An aspartate in a loop between two strands marks this site on translation initiation factor 1A from Thermoproteaceae. A glycine follows it, and hydrophobic side chains from the strands and a nearby helix lie around it. The binder is a nanobody, numbered sequentially along its chain rather than by an antibody scheme. All structures and binding outcomes here are predicted, and none has been measured.

Target sequence: MARLRIINFYRSAYCSAMSEFRLPGEGEILGKVIEMLGDGRFKVICADGQIRVARLPGRLRRRLWLKAGDYVIVALWDFDREKGDIVHKYEKRDVEELKRRGFAEAIEALDSYA

Starting nanobody: EVKLVESGGGLVQPGGSLRLSCAASGSVSKILAMGWYRQTPGKQRDLVADIAKWGIIFYGDSVKGRFTISRDNTKNTVYLQMNSLKPEDTAVYYCYGRVLGSIDYWGQGTQVTVSS

Predicted structure:
Amino acid sequence: MARLRIINFYRSAYCSAMSEFRLPGEGEILGKVIEMLGDGRFKVICADGQIRVARLPGRLRRRLWLKAGDYVIVALWDFDREKGDIVHKYEKRDVEELKRRGFAEAIEALDSYA
Amino acid sequence: EVKLVESGGGLVQPGGSLRLSCAASGSVSKILAMGWYRQTPGKQRDLVADIAKWGIIFYGDSVKGRFTISRDNTKNTVYLQMNSLKPEDTAVYYCYGRVLGSIDYWGQGTQVTVSS
Repeated sequence: MARLRIINFYRSAYCSAMSEFRLPGEGEILGKVIEMLGDGRFKVICADGQIRVARLPGRLRRRLWLKAGDYVIVALWDFDREKGDIVHKYEKRDVEELKRRGFAEAIEALDSYA
Repeated sequence: EVKLVESGGGLVQPGGSLRLSCAASGSVSKILAMGWYRQTPGKQRDLVADIAKWGIIFYGDSVKGRFTISRDNTKNTVYLQMNSLKPEDTAVYYCYGRVLGSIDYWGQGTQVTVSS
């Protein structure tokens, strides 16, 4: 008989739900799309103040539709930190939660970019 | 205005260590990253290390594993711990502050000399 992990599953599912909100991790940075460059490439102003060319990897191109003003997570390339891959897009509703998670100042800074 | 003041440079023998400090004052809220460039006479400035307000850190290839940048947000100060120093690390080290899209603030520079 398979052991039910109801409590562990509940805690795992509960922890996953509480932490399922995607935040920038190691090697990743919050940014805002400022220009579409074509061929899945985007100019992104990042929260460290740098403007980068980031690409949308093939597996995400079918699922993510990016436009200027979208907030994204950029995973920086190890060998060229001036470039990166877009690995996440925040929906409009998620931006308020992102602010609550400690990124309010970062978003305010990104929004000040003309 | 933002003012950046470096300290901690000096003369050290190969294999030694130094710790640089850069204190930011004034209108510091717009600084999104701070870091260090270094310059040898006759050469362009090279990136040494960069630390963003929200945690992202970069190192130049020649200093990875030997140098550590850190930040004290309560003092608006960044530190560069330089270990295993080599003669090639001899340079003037400049602290900088980056705002959106550009580096707008530079310190006066501090000399680091690694020599027997």

In the starting model, the nanobody's L32 (CDR1), A33 (CDR1), A52 (CDR2) and R98 (CDR3) surround that aspartate, target D48. Mutations are always in the nanobody and are made on the current lead, initially this starting design.

Design 1, V99I with L100G in CDR3, comes out far behind in the prediction. V99 only grazes target G49, but L100 rests against target I45, A109, S112 and Y113. Glycine removes that hydrophobic side chain, a plausible reason why no reliable binding mode emerges.

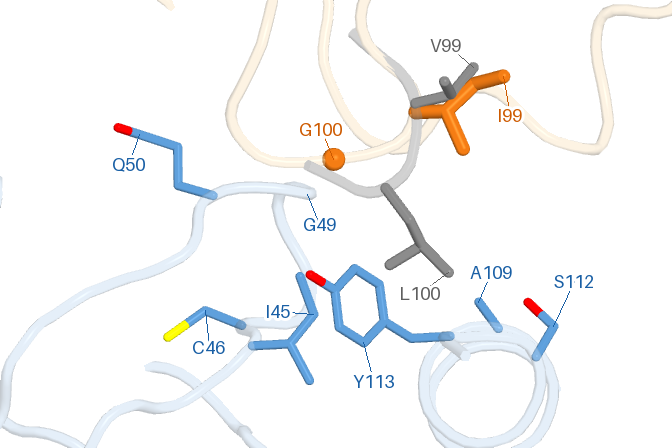
L100G and V99I on the lead's pose near target I45, G49 and Y113, with old side chains gray, new ones orange and target residues blue. In every panel, a dashed line is a polar contact in that particular model; the text counts only contacts that most of the models share.

Design 2 combines R98Y and V99Y, and the prediction puts it well behind the lead. R98 forms a salt bridge with target D48, hydrogen-bonds to its backbone and lies against target G49 and Q50. Tyrosine cannot supply the charge, and the model finds no convincing placement for the double mutant.

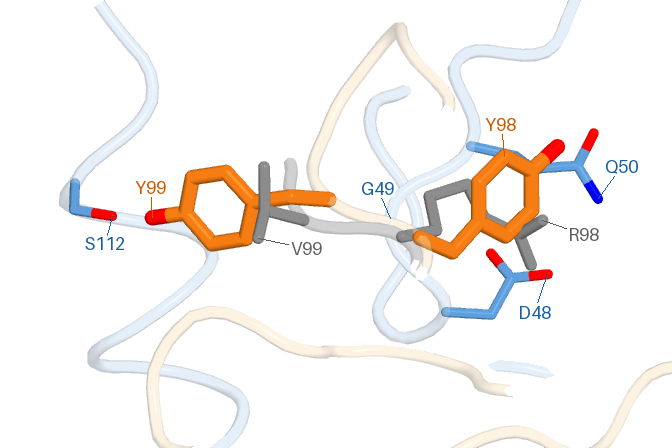
R98Y and V99Y on the lead's pose, beside target D48, G49 and Q50.

With L32Y and R98K, design 3 falls far behind and has no dependable predicted pose. L32 sits against target D48, G49 and A109, where tyrosine may be too bulky. Lysine keeps the charge at 98 but lacks arginine's broad hydrogen-bonding head. Either change could be responsible.

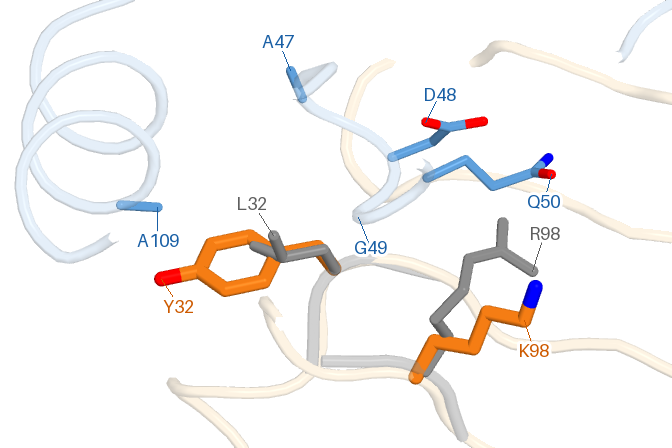
L32Y and R98K on the lead's pose, with target D48, G49 and A109.

L32R and I56R leave design 4 trailing by a wide predicted margin. In the lead, CDR2 residue I56 lies along target G27, E28 and I29. Both mutations put a long, charged side chain in place of a compact hydrophobic one, and despite the nearby target acids, no clear complex results.

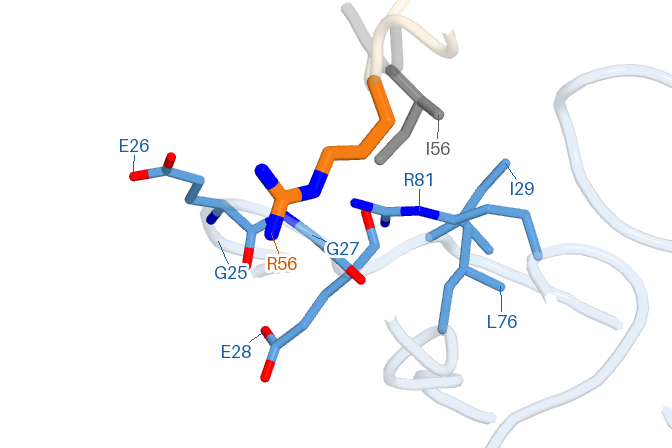
I56R on the lead's pose, next to target G27, E28 and I29.

Design 5 carries R98H and S102G and is predicted to fare much worse. Histidine is shorter than arginine and mostly neutral, a poor substitute opposite target D48. S102 only brushes target G49, though glycine could loosen CDR3. The pose is too uncertain to interpret.

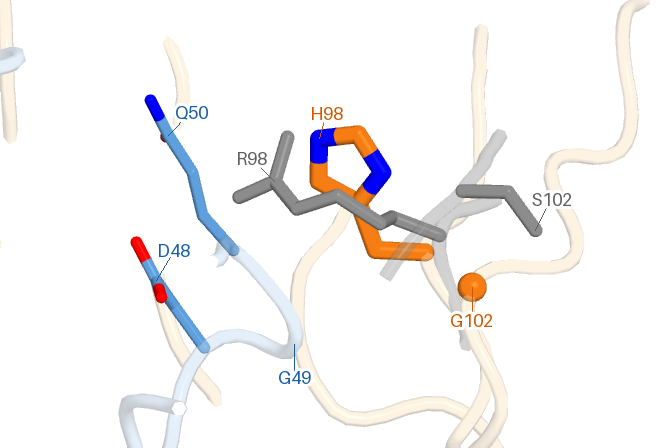
R98H and S102G near target D48, G49 and Q50.

For design 6, R98E with L100Q, the prediction is again far behind, with no trustworthy pose. Glutamate would face target D48 with a like charge, while glutamine brings a polar amide to the largely hydrophobic patch that L100 covers.

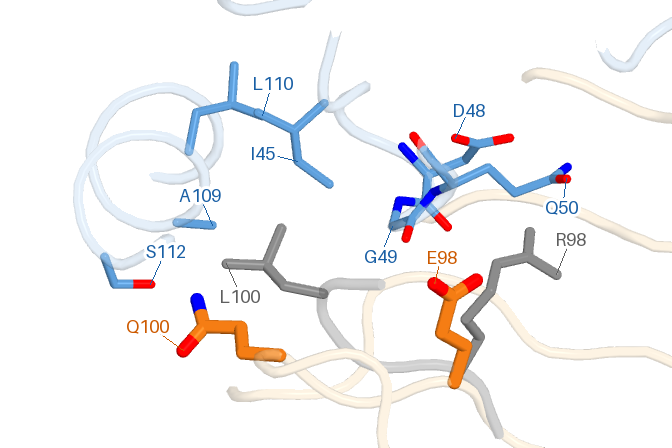
R98E and L100Q on the lead's pose, with target I45, D48 and A109.

Design 7 pairs F58Y in CDR2 with L100I and comes out ahead in the prediction. I100 keeps target I45 and Y113 and trades A109 and S112 for L110, suggesting that a branched hydrophobic side chain suits this patch. Y58 retains contact with target R81 but loses L76. Elsewhere, nanobody D50 gains a salt bridge to target R81, R98 a hydrogen bond to target Q50, and S102 one to the backbone of target I51. Neither mutation can be credited alone, and both carry forward in the new lead.

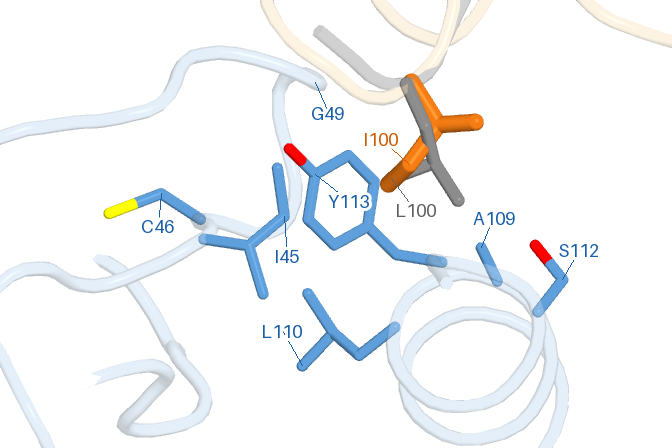
L100I among target I45, A109, L110 and Y113.

R98Y and I100N put design 8 far behind this lead in the prediction. The pair removes both the charge that meets target D48 and the hydrophobic side chain on target I45, L110 and Y113. The model cannot place the nanobody with confidence.

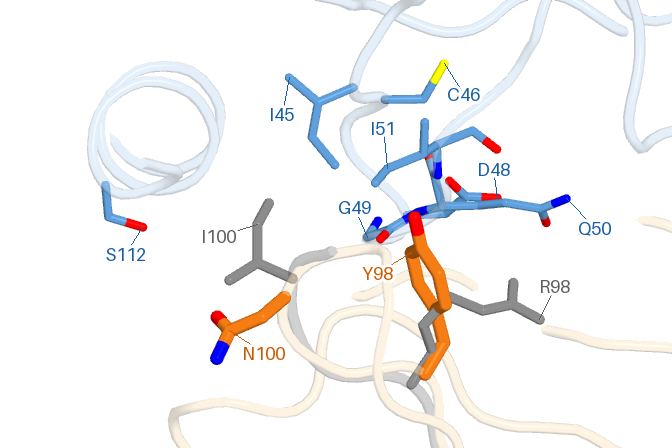
R98Y and I100N on the lead's pose, near target I45, D48 and Q50.

Design 9, Y58N with G101N in CDR3, also loses heavily in the prediction. N58 still touches target R81 and adds a hydrogen bond to it, but nanobody D50 loses its salt bridge there. N101 leans on target Y113 and gives up the backbone hydrogen bond that G101 makes with target G49. New contacts from L32 to target A47 and from K53 to target E105 evidently do not compensate.

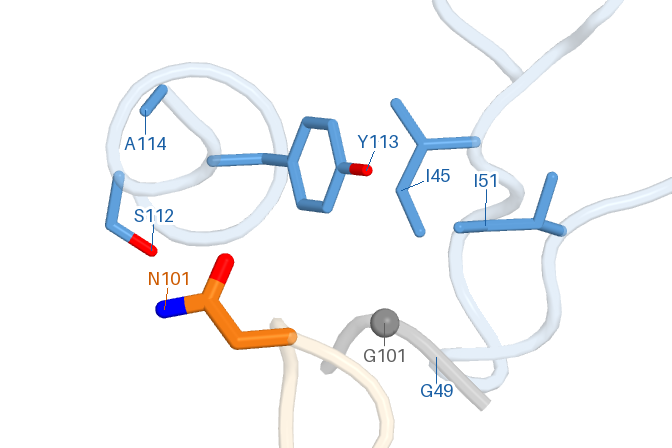
G101N beside target G49, I51 and Y113.

Design 10 introduces A52K and W54I in CDR2 and lands far behind, without a credible predicted pose. A52 fits against target D48, where lysine offers a complementary charge but may lack room. Isoleucine would cover less of target A47, E105 and A106 than the broad ring of W54 does.

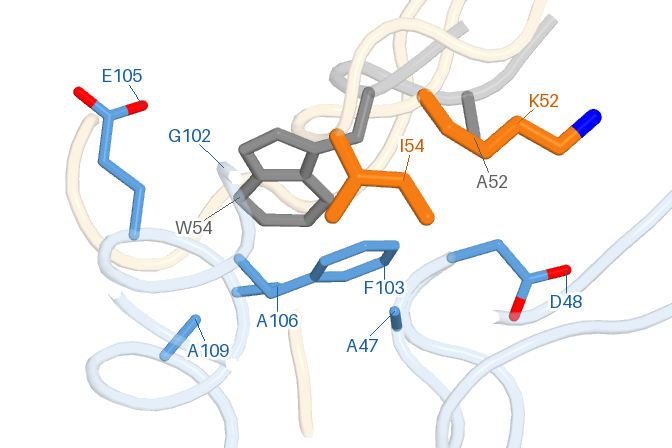
W54I and A52K with target A47, D48, E105 and A106.

G101N and S102L together, in design 11, bring a large predicted setback. In the lead, both positions make backbone hydrogen bonds with target G49, and S102 also bonds to the backbone of target I51. Larger side chains may disturb this close approach, though no reliable pose is available to show it.

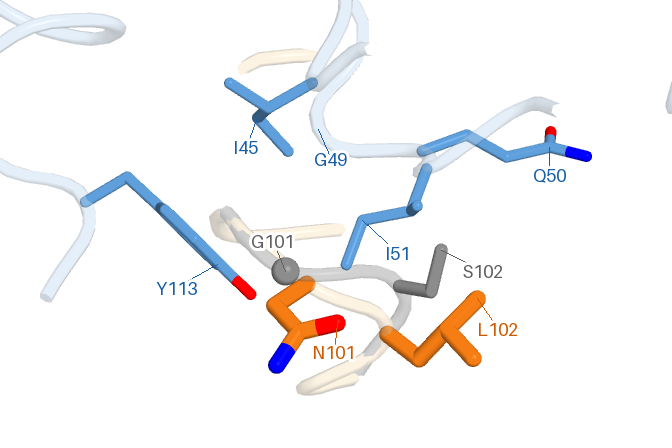
G101N and S102L near target G49, Q50 and I51.

Design 12, with A52D and R98D, is predicted to lag far behind. It places two more carboxylates beside target D48 and removes the salt bridge from R98. Charge repulsion is a likely reason that the model settles on no firm arrangement.

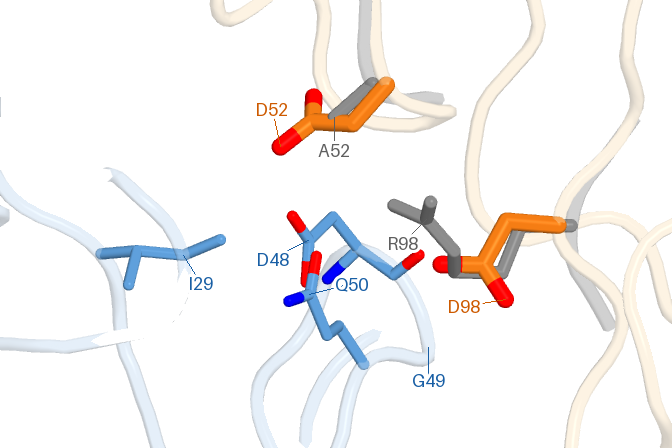
R98D and A52D on the lead's pose, around target D48 and G49.

Design 13 combines I56T with D104E in CDR3, and the prediction places it far ahead. Where I56 rests on target I29, T56 hydrogen-bonds to the backbone of target E28, so a small polar side chain appears to suit this strand. R98 regains its bond to the backbone of target D48 and loses the one to Q50. Position 104 has no persistent target contact before or after, which makes T56 the easier explanation, although no design separates the two. Both mutations pass into the new lead.

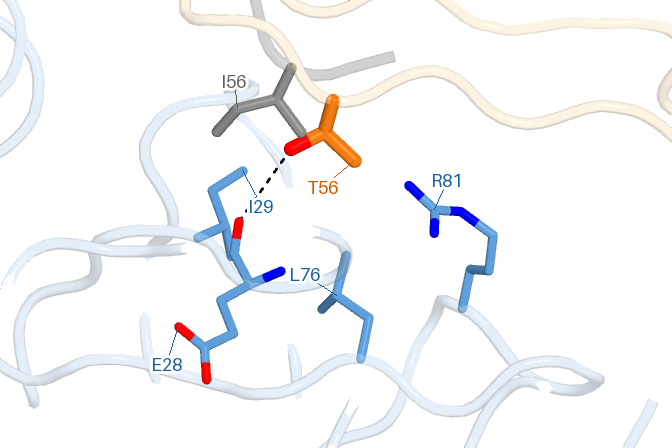
I56T alongside target E28 and I29.

In design 14, L32G and K53H (CDR2) come out well behind in the prediction. L32 lies against target A47, D48, G49 and A109, whereas glycine merely skims the first three. Position 53 hardly reaches target E105 with either side chain, pointing to the missing leucine as the likelier cost. Added contacts from W54 to target F103 and from I100 to target A47 and A109 do not rescue the design.

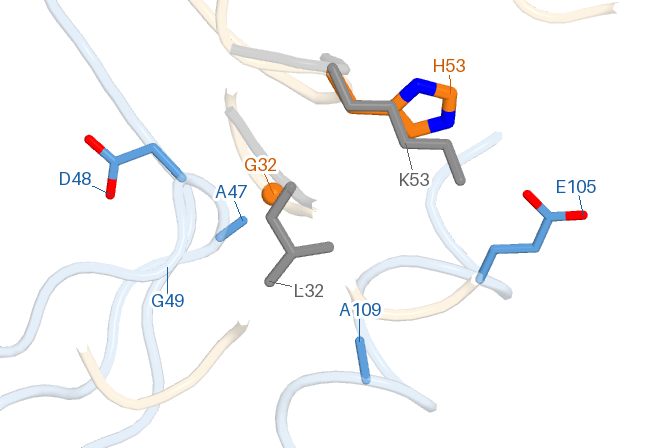
L32G and K53H with target A47, D48, E105 and A109.

Design 15 has V28T in CDR1 and G101N, and its predicted standing drops sharply. Nanobody position 28 makes no lasting target contact in either form. N101 keeps the backbone bond to target G49 and touches target I51 and Y113, but R98 loses its salt bridge to D48 and S102 loses its bonds to G49 and I51. A side chain at 101 may therefore unsettle the surrounding loop.

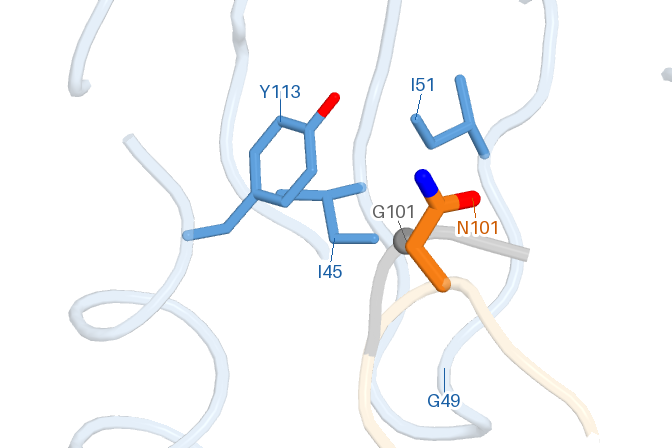
G101N against target G49, I51 and Y113.

T56S and R98W send design 16 far behind in the prediction, with no well-defined pose. Serine retains a hydroxyl that could reach the backbone of target E28, while tryptophan is bulky and cannot form the salt bridge with target D48. R98W is the stronger suspect, though it is not tested alone.

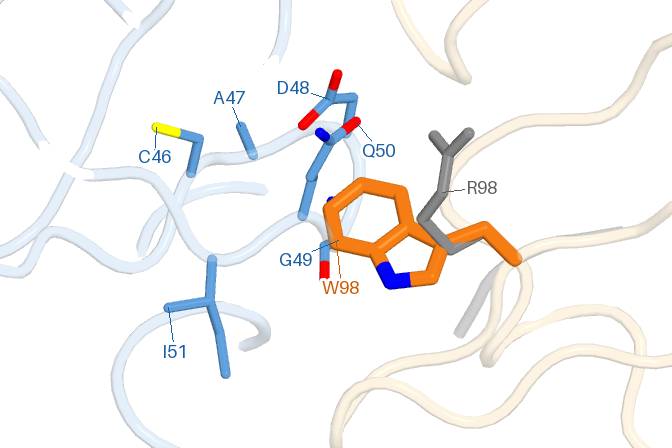
R98W on the lead's pose, by target D48, G49 and Q50.

Design 13 is the best overall. It carries I56T, F58Y, L100I and D104E, has a confidently modelled interface, and comes out far ahead of the starting nanobody in the prediction.

Final nanobody: EVKLVESGGGLVQPGGSLRLSCAASGSVSKILAMGWYRQTPGKQRDLVADIAKWGTIYYGDSVKGRFTISRDNTKNTVYLQMNSLKPEDTAVYYCYGRVIGSIEYWGQGTQVTVSS

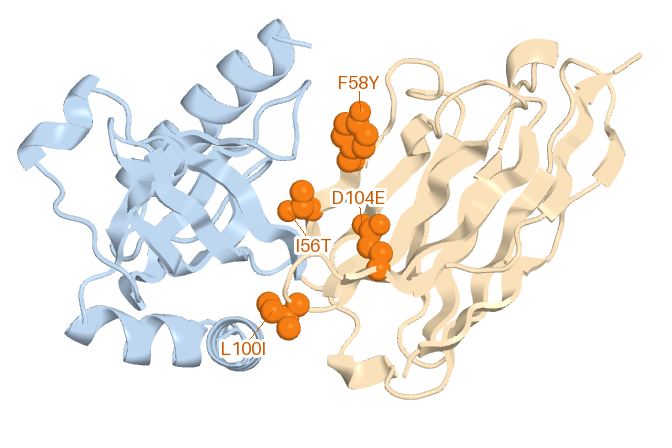
The final complex, with the target pale blue, the nanobody pale orange and side chains that differ from the start as orange spheres.

The predictions favor a binder built around target D48 and G49. Arginine at nanobody position 98 supplies both a salt bridge and a backbone hydrogen bond to D48, while leucine at 32 and alanines at 33 and 52 fit closely around it. Glycine at 101 and serine at 102 let CDR3 hydrogen-bond to the backbone of target G49 and I51. On the flanks, the models favor isoleucine at 100 for target I45, L110 and Y113, tryptophan at 54 for target A47, E105 and A106, threonine at 56 for the backbone of target E28, and tyrosine at 58 for target R81.

The predictions disfavor replacing R98, even with lysine, and adding acids near target D48. They also count against glycine or a polar residue at 100, glycine, tyrosine or arginine at 32, and asparagine at 101. Because every design changes two positions, these preferences are inferences, best supported where the same position recurs with different partner mutations.